# Substitutions in a minibinder designed against a DUF488 family protein

The target was a DUF488 family protein from a Chloroflexota bacterium.

Target sequence: MKLTVSNLLEIPDIASLRVLVARKWPGLRAKEEVDQWDPDLAASAELSHLLTSKRISESKFVEQYRKELESNYSLVPWLAAIANNSGLTLVFDPSDPTTEVCVKILAEQVSVSSS

Starting binder sequence: GKSEMERYFEFVLKKFEEVKKEFKEVPDEKFDEEFDKFVDKFIEDMKEAGFSEELIEKAKEIIKKVREKRDEYEGNKLLFLGSLENRLGSRVFQ

All structures and binding effects described here were predicted computationally, and none was measured experimentally.

## 1. Binder positions 18 and 91

After Glu18 to Lys and Arg91 to Lys, predicted binding was on par with that of the reference, initially the starting design. Position 18, in helix 1, made no stable target contact with either side chain. In the C-terminal loop, Lys91 preserved the salt bridge to target Asp40, suggesting that either basic residue served. Neither substitution was retained.

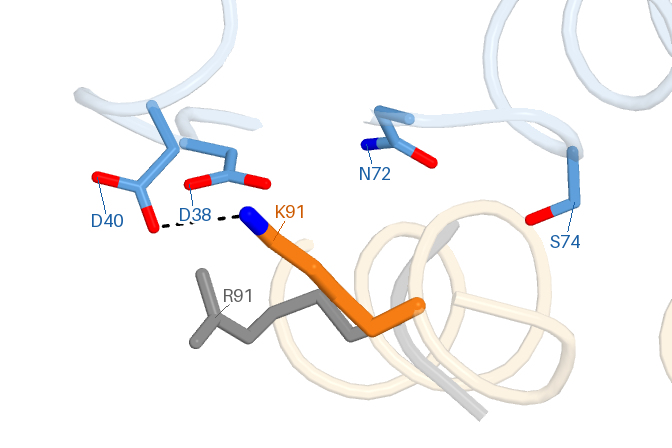
Arg91 to Lys near target Asp38 and Asp40, with the old side chain gray, the new one orange and target residues blue. Dashes in these pictures mark polar contacts in a single prediction; the text goes by what most predictions agree on, which may be fewer bonds.

## 2. Binder positions 9, 17, 86 and 94

Phe9 to Leu, Glu17 to Arg, Asn86 to Glu and Gln94 to Lys made for a much worse predicted binder. Leu9 and Arg17 kept their predecessors' partners, while Lys94 lost target Asn72. In helix 4, Asn86 had hydrogen-bonded to target Asp38 and Trp78. Glu86 forfeited these bonds and brought a negative charge against Asp38, a plausible source of the decline.

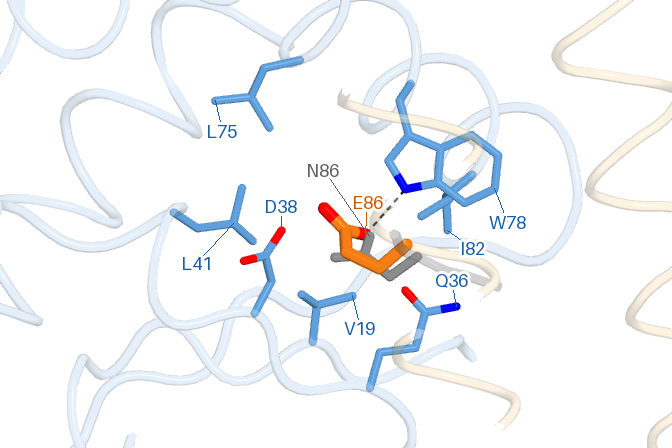
Asn86 to Glu among target Val19, Gln36, Asp38 and Trp78.

## 3. Binder positions 9 and 74

With Phe9 to Val and Glu74 to Asp, modelled binding worsened. The Phe9 ring had covered Pro77, Trp78 and Ala81 on a target helix, whereas valine reached only Trp78. Loop residue 74 merely grazed target Trp25 in either form, so reduced nonpolar packing was the likelier cause.

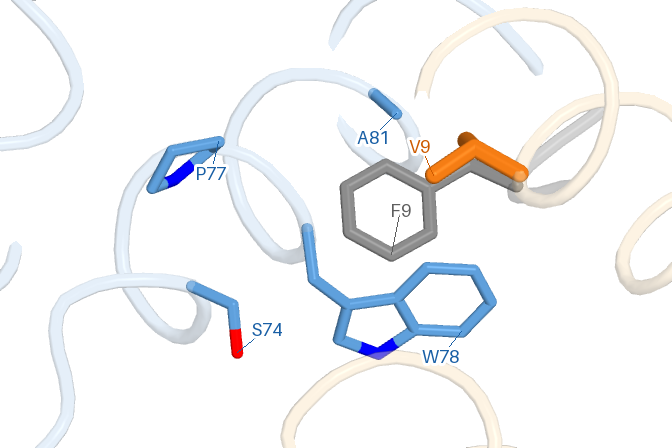
Phe9 to Val beside target Pro77, Trp78 and Ala81.

## 4. Binder positions 85 and 89

The variant carrying Glu85 to Asp and Gly89 to Asp was expected to bind far more weakly than the reference. No reliable complex emerged. Glu85 had hydrogen-bonded to target Gln36 and rested on Trp78, while Gly89 lay near target Ser74 and Trp78. Aspartate may have been too short at 85, or too bulky and charged at 89.

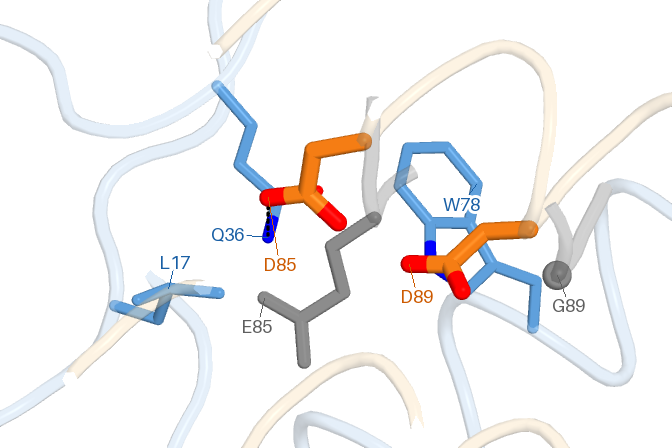
Glu85 to Asp and Gly89 to Asp near target Gln36 and Trp78.

## 5. Binder positions 20, 86, 90 and 94

Predicted binding after Lys20 to Arg, Asn86 to Leu, Ser90 to Glu and Gln94 to Asn was better than that of the reference. Leu86 traded polar side-chain bonding for packing against target Val19, Gln36, Trp37 and Asp38. Arg20 settled onto target Leu17, and Asn94 gained a hydrogen bond to target Asn72. Glu90 added a backbone hydrogen bond with target Ser74, although its charge approached Asp38. Greater nonpolar burial may have helped, but no substitution was isolated. All four entered the new reference.

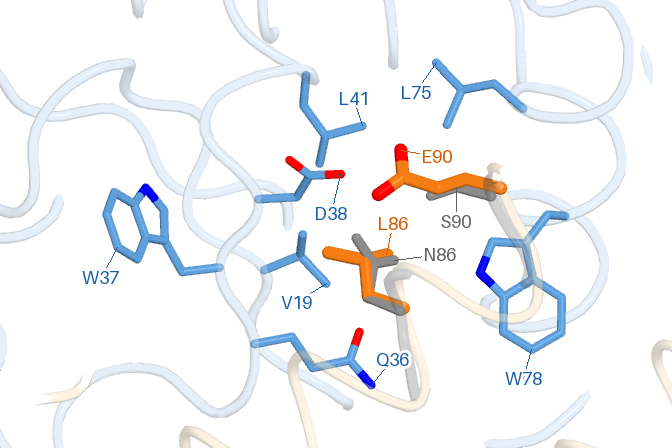
Asn86 to Leu and Ser90 to Glu among target Val19, Asp38, Leu75 and Trp78.

## 6. Binder positions 13 and 90

Leu13 to Trp and Glu90 to Ile yielded a worse predicted binder. Leu13, in helix 1, had fitted against target Trp78, Ala81, Ile82 and Asn85; tryptophan kept only Asn85. Ile90 removed the like-charge pairing and reached target Leu41 and Trp78. A poor fit of the large indole probably outweighed those gains.

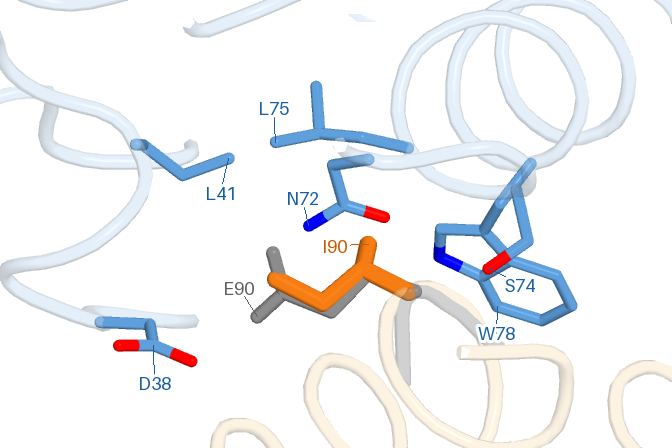
Glu90 to Ile near target Asp38, Leu41, Leu75 and Trp78.

## 7. Binder positions 73 and 93

With Tyr73 to Leu and Phe93 to Trp, computed binding held roughly steady. Leu73, in helix 3, lost the tyrosine's contact with target Trp37. Trp93 stayed on target Ser74 but left target Tyr73. The lost contacts appeared dispensable, and the reference was kept.

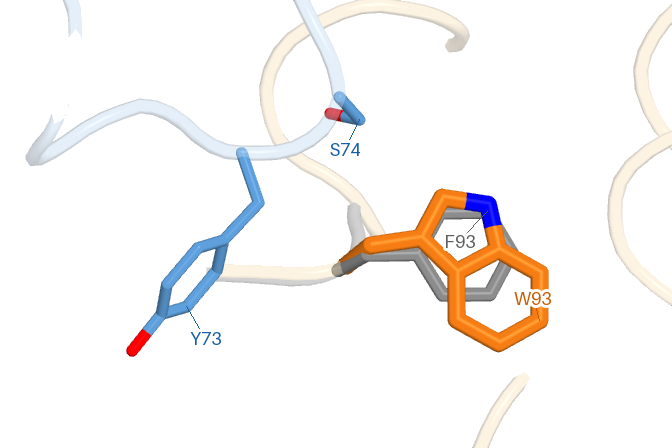
Phe93 to Trp beside target Tyr73 and Ser74.

## 8. Binder positions 83, 85, 87 and 94

Ser83 to Phe, Glu85 to Ala, Arg87 to Ile and Asn94 to Gln were expected to weaken binding. Each removed a polar interaction with the target: the hydrogen bonds from Ser83 to the Trp37 backbone, Glu85 to Gln36 and Asn94 to Asn72, and the salt bridges from Arg87 to Asp38 and Asp40. Packing of Phe83 and Ile87 on Asp38 apparently did not compensate.

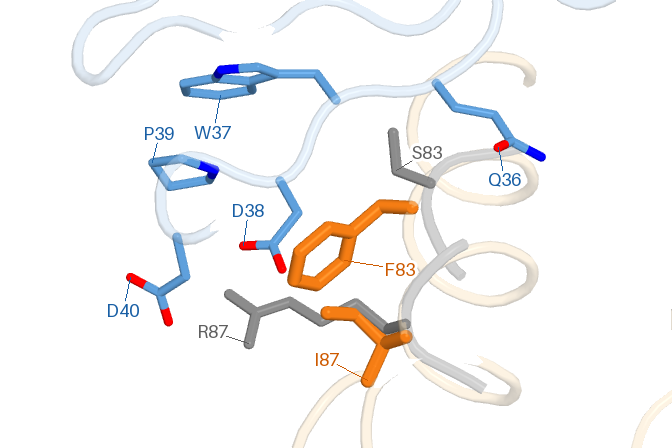
Arg87 to Ile and Ser83 to Phe along target Gln36 to Asp40.

## 9. Binder positions 13, 17, 86 and 90

After Leu13 to Lys, Glu17 to Asn, Leu86 to Met and Glu90 to Asp, predicted binding fell far below that of the reference. The variant could not be placed with confidence. Lysine would have introduced a charge where Leu13 met target Trp78 and Ile82, but the other changes, including replacement of the well-packed Leu86, could also have contributed.

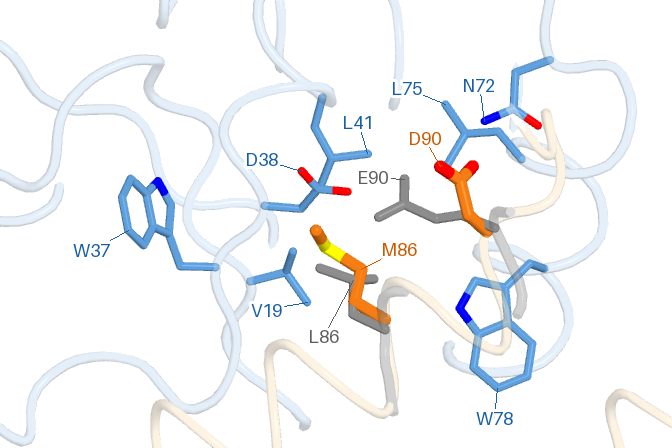
Leu86 to Met and Glu90 to Asp, superimposed on the earlier design's pose, near target Val19, Asp38 and Trp78.

## 10. Binder positions 85 and 87

Glu85 to Gln and Arg87 to Val made for a better predicted binder. Gln85 preserved the hydrogen bond to target Gln36 and the packing on Trp78, without a charge to desolvate. Val87 still touched target Asp38 but gave up the arginine's salt bridges. Elsewhere, binder Leu86 reached target Leu41, and binder Tyr73 bonded to the target Trp37 backbone. The contacts did not reveal which substitution mattered more. Both were carried into the new reference.

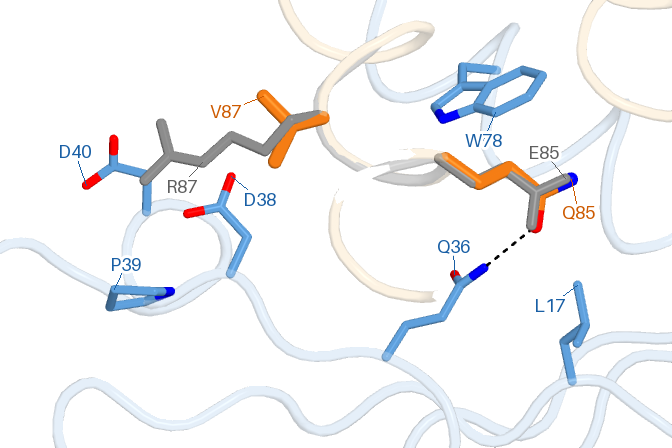
Glu85 to Gln and Arg87 to Val near target Gln36, Asp38, Asp40 and Trp78.

## 11. Binder positions 20, 72, 73 and 91

With Arg20 to Ser, Glu72 to Asp, Tyr73 to Lys and Arg91 to Lys, modelled binding was essentially unchanged. Position 20 released target Leu17, and positions 72 and 73 released target Trp37, suggesting that these contacts contributed little. Lys91 maintained the salt bridges to target Asp38 and Asp40. The reference stood.

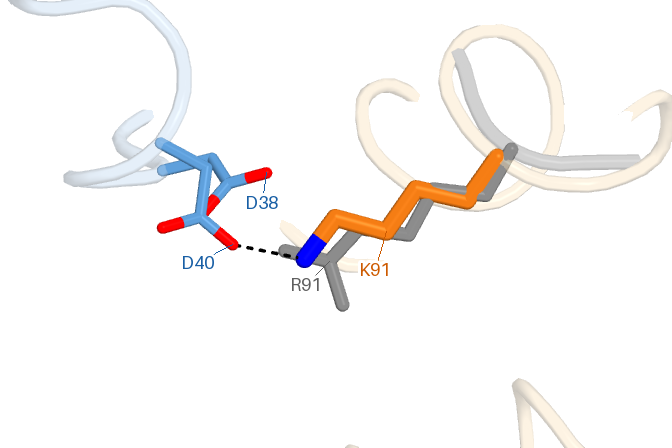
Arg91 to Lys beside target Asp38 and Asp40.

## 12. Binder positions 72, 83, 89 and 90

The variant with Glu72 to Arg, Ser83 to Leu, Gly89 to Glu and Glu90 to Thr was expected to bind much more weakly. Its placement was uncertain. Leucine lacked the hydroxyl with which Ser83 had bonded to the target Trp37 backbone. As in variant 4, an acidic side chain replaced Gly89, possibly crowding target Ser74 and Trp78.

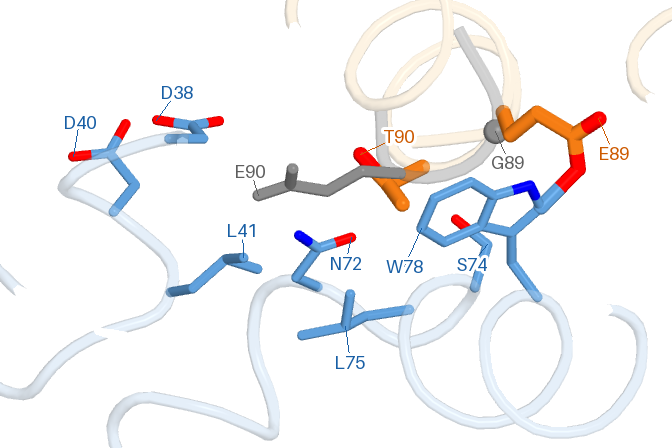
Glu90 to Thr and Gly89 to Glu near target Asp38, Ser74, Leu75 and Trp78.

## 13. Binder positions 12, 74, 85 and 91

Predicted binding after Val12 to Tyr, Glu74 to Leu, Gln85 to Ser and Arg91 to Ala was far worse than that of the reference. No dependable pose was obtained. Val12 and Gln85 had both contacted target Trp78, and tyrosine may have been too large and serine too short. Leu74 could not replace the glutamate's hydrogen bond to target Trp25, nor Ala91 the arginine's salt bridges.

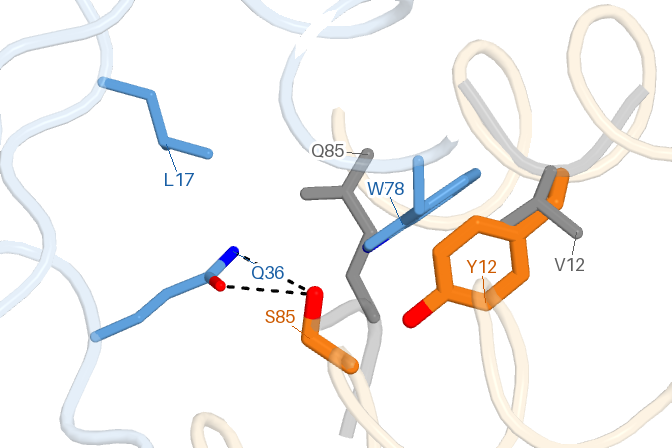
Gln85 to Ser and Val12 to Tyr near target Leu17, Gln36 and Trp78.

## 14. Binder positions 85, 86, 90 and 91

Gln85 to Glu, Leu86 to Arg, Glu90 to Ser and Arg91 to Lys produced a much worse predicted binder. Glu85 and Ser90 restored starting residues, and Lys91 kept its salt bridges. Arg86 paired with target Asp38 but lost target Val19 and Trp37 and the backbone hydrogen bond with Trp78. Even a complementary charge seemed a poor replacement for leucine's packing.

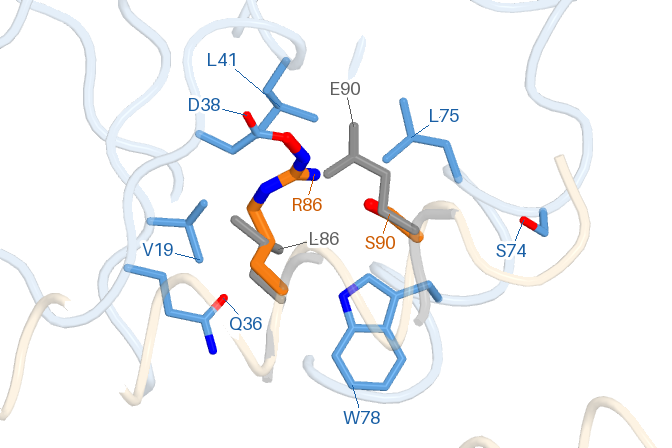
Leu86 to Arg and Glu90 to Ser among target Val19, Asp38, Leu41 and Trp78.

## 15. Binder positions 86 and 91

With Leu86 to Asn and Arg91 to Lys, computed binding worsened. Asn86 hydrogen-bonded to target Gln36, Asp38 and Trp78 but no longer packed against Val19 or Leu41. Lys91 bridged only to target Asp40. Because Lys91 had been tolerated in variants 1 and 11, the loss of leucine was the more probable cause.

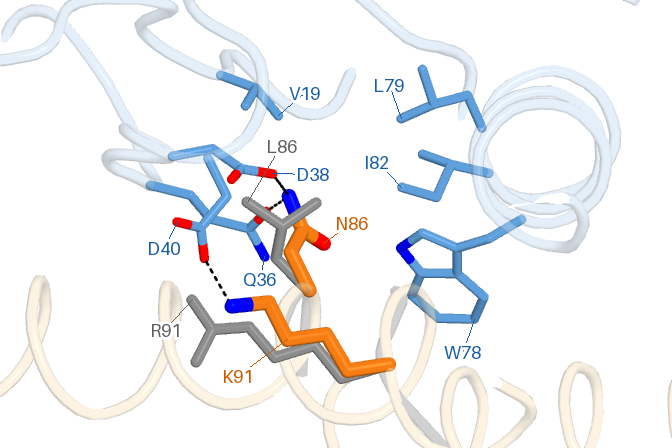
Leu86 to Asn and Arg91 to Lys near target Val19, Gln36, Asp38, Asp40 and Trp78.

## 16. Binder positions 9 and 85

Phe9 to Ile and Gln85 to Arg were expected to weaken binding greatly. Like valine earlier, the β-branched Ile9 kept target Trp78 but lost Pro77 and Ala81. Arg85 lost the hydrogen bond to target Gln36 and only brushed Trp78. Both changes probably loosened the fit around that tryptophan.

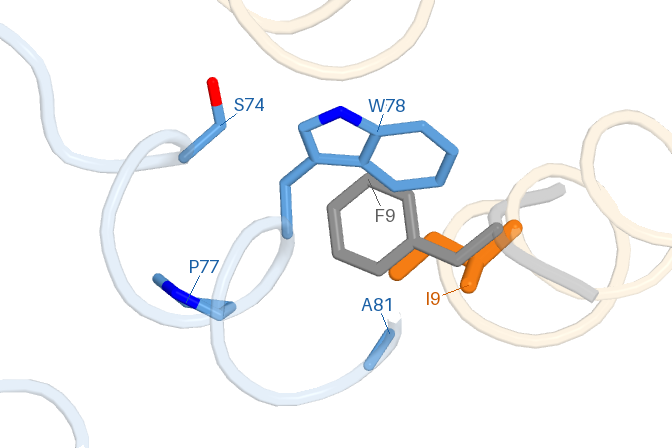
Phe9 to Ile beside target Pro77, Trp78 and Ala81.

## 17. Binder positions 13, 20, 72 and 90

After Leu13 to Thr, Arg20 to Ile, Glu72 to Tyr and Glu90 to Arg, predicted binding was far poorer than that of the reference. The binder shifted position. Arg90 formed a salt bridge with target Asp38, Tyr72 hydrogen-bonded to target Val34 and Asp35, and Ile20 met target Asn85. However, the small, polar Thr13 scarcely reached target Trp78 and Ala81, and binder Phe9 lost Pro77 and Ala81. The new contacts apparently could not offset the loosening of helix 1.

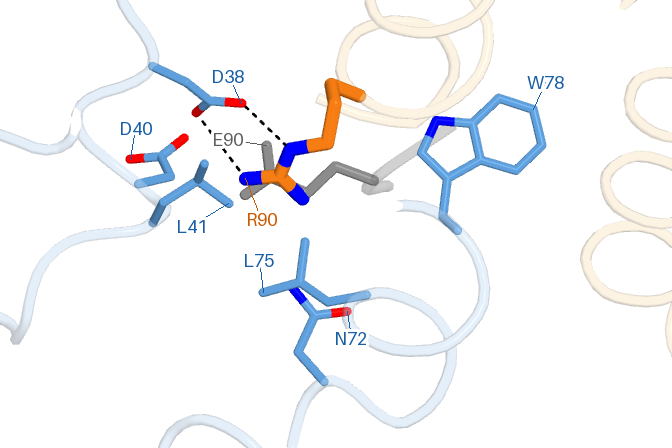
Glu90 to Arg near target Asp38, Asp40, Leu75 and Trp78.

## Final design and target preferences

Variant 10 was the best design overall, with a confidently modelled interface and better predicted binding than the start. It carried Lys20 to Arg, Glu85 to Gln, Asn86 to Leu, Arg87 to Val, Ser90 to Glu and Gln94 to Asn.

Final binder sequence: GKSEMERYFEFVLKKFEEVRKEFKEVPDEKFDEEFDKFVDKFIEDMKEAGFSEELIEKAKEIIKKVREKRDEYEGNKLLFLGSLQLVLGERVFN

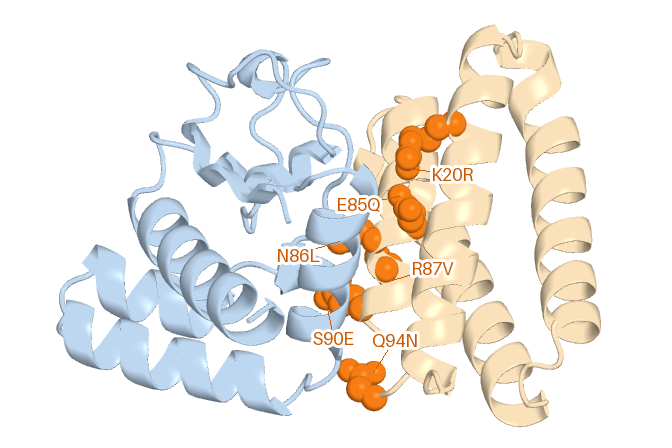
The final complex, with the target pale blue, the binder pale orange and side chains differing from the start as orange spheres.

Because substitutions were always combined, preferences at single positions remained inferences. The predictions favored nonpolar coverage of target Trp78 and its helix by binder Phe9, Val12 and Leu13. In helix 4, they favored leucine at 86, against target Val19 and Leu41, and glutamine or glutamate at 85, long enough to bond to target Gln36. They also supported keeping Ser83, Gly89 and a basic residue at 91 facing target Asp38 and Asp40. Binder positions 18, 20 and 73 appeared permissive.

The predictions disfavored smaller aliphatic residues at 9, bulky or polar residues at 13, charged or polar residues at 86, and acids at 89. New salt bridges to target Asp38 did not rescue variants that had lost nonpolar packing.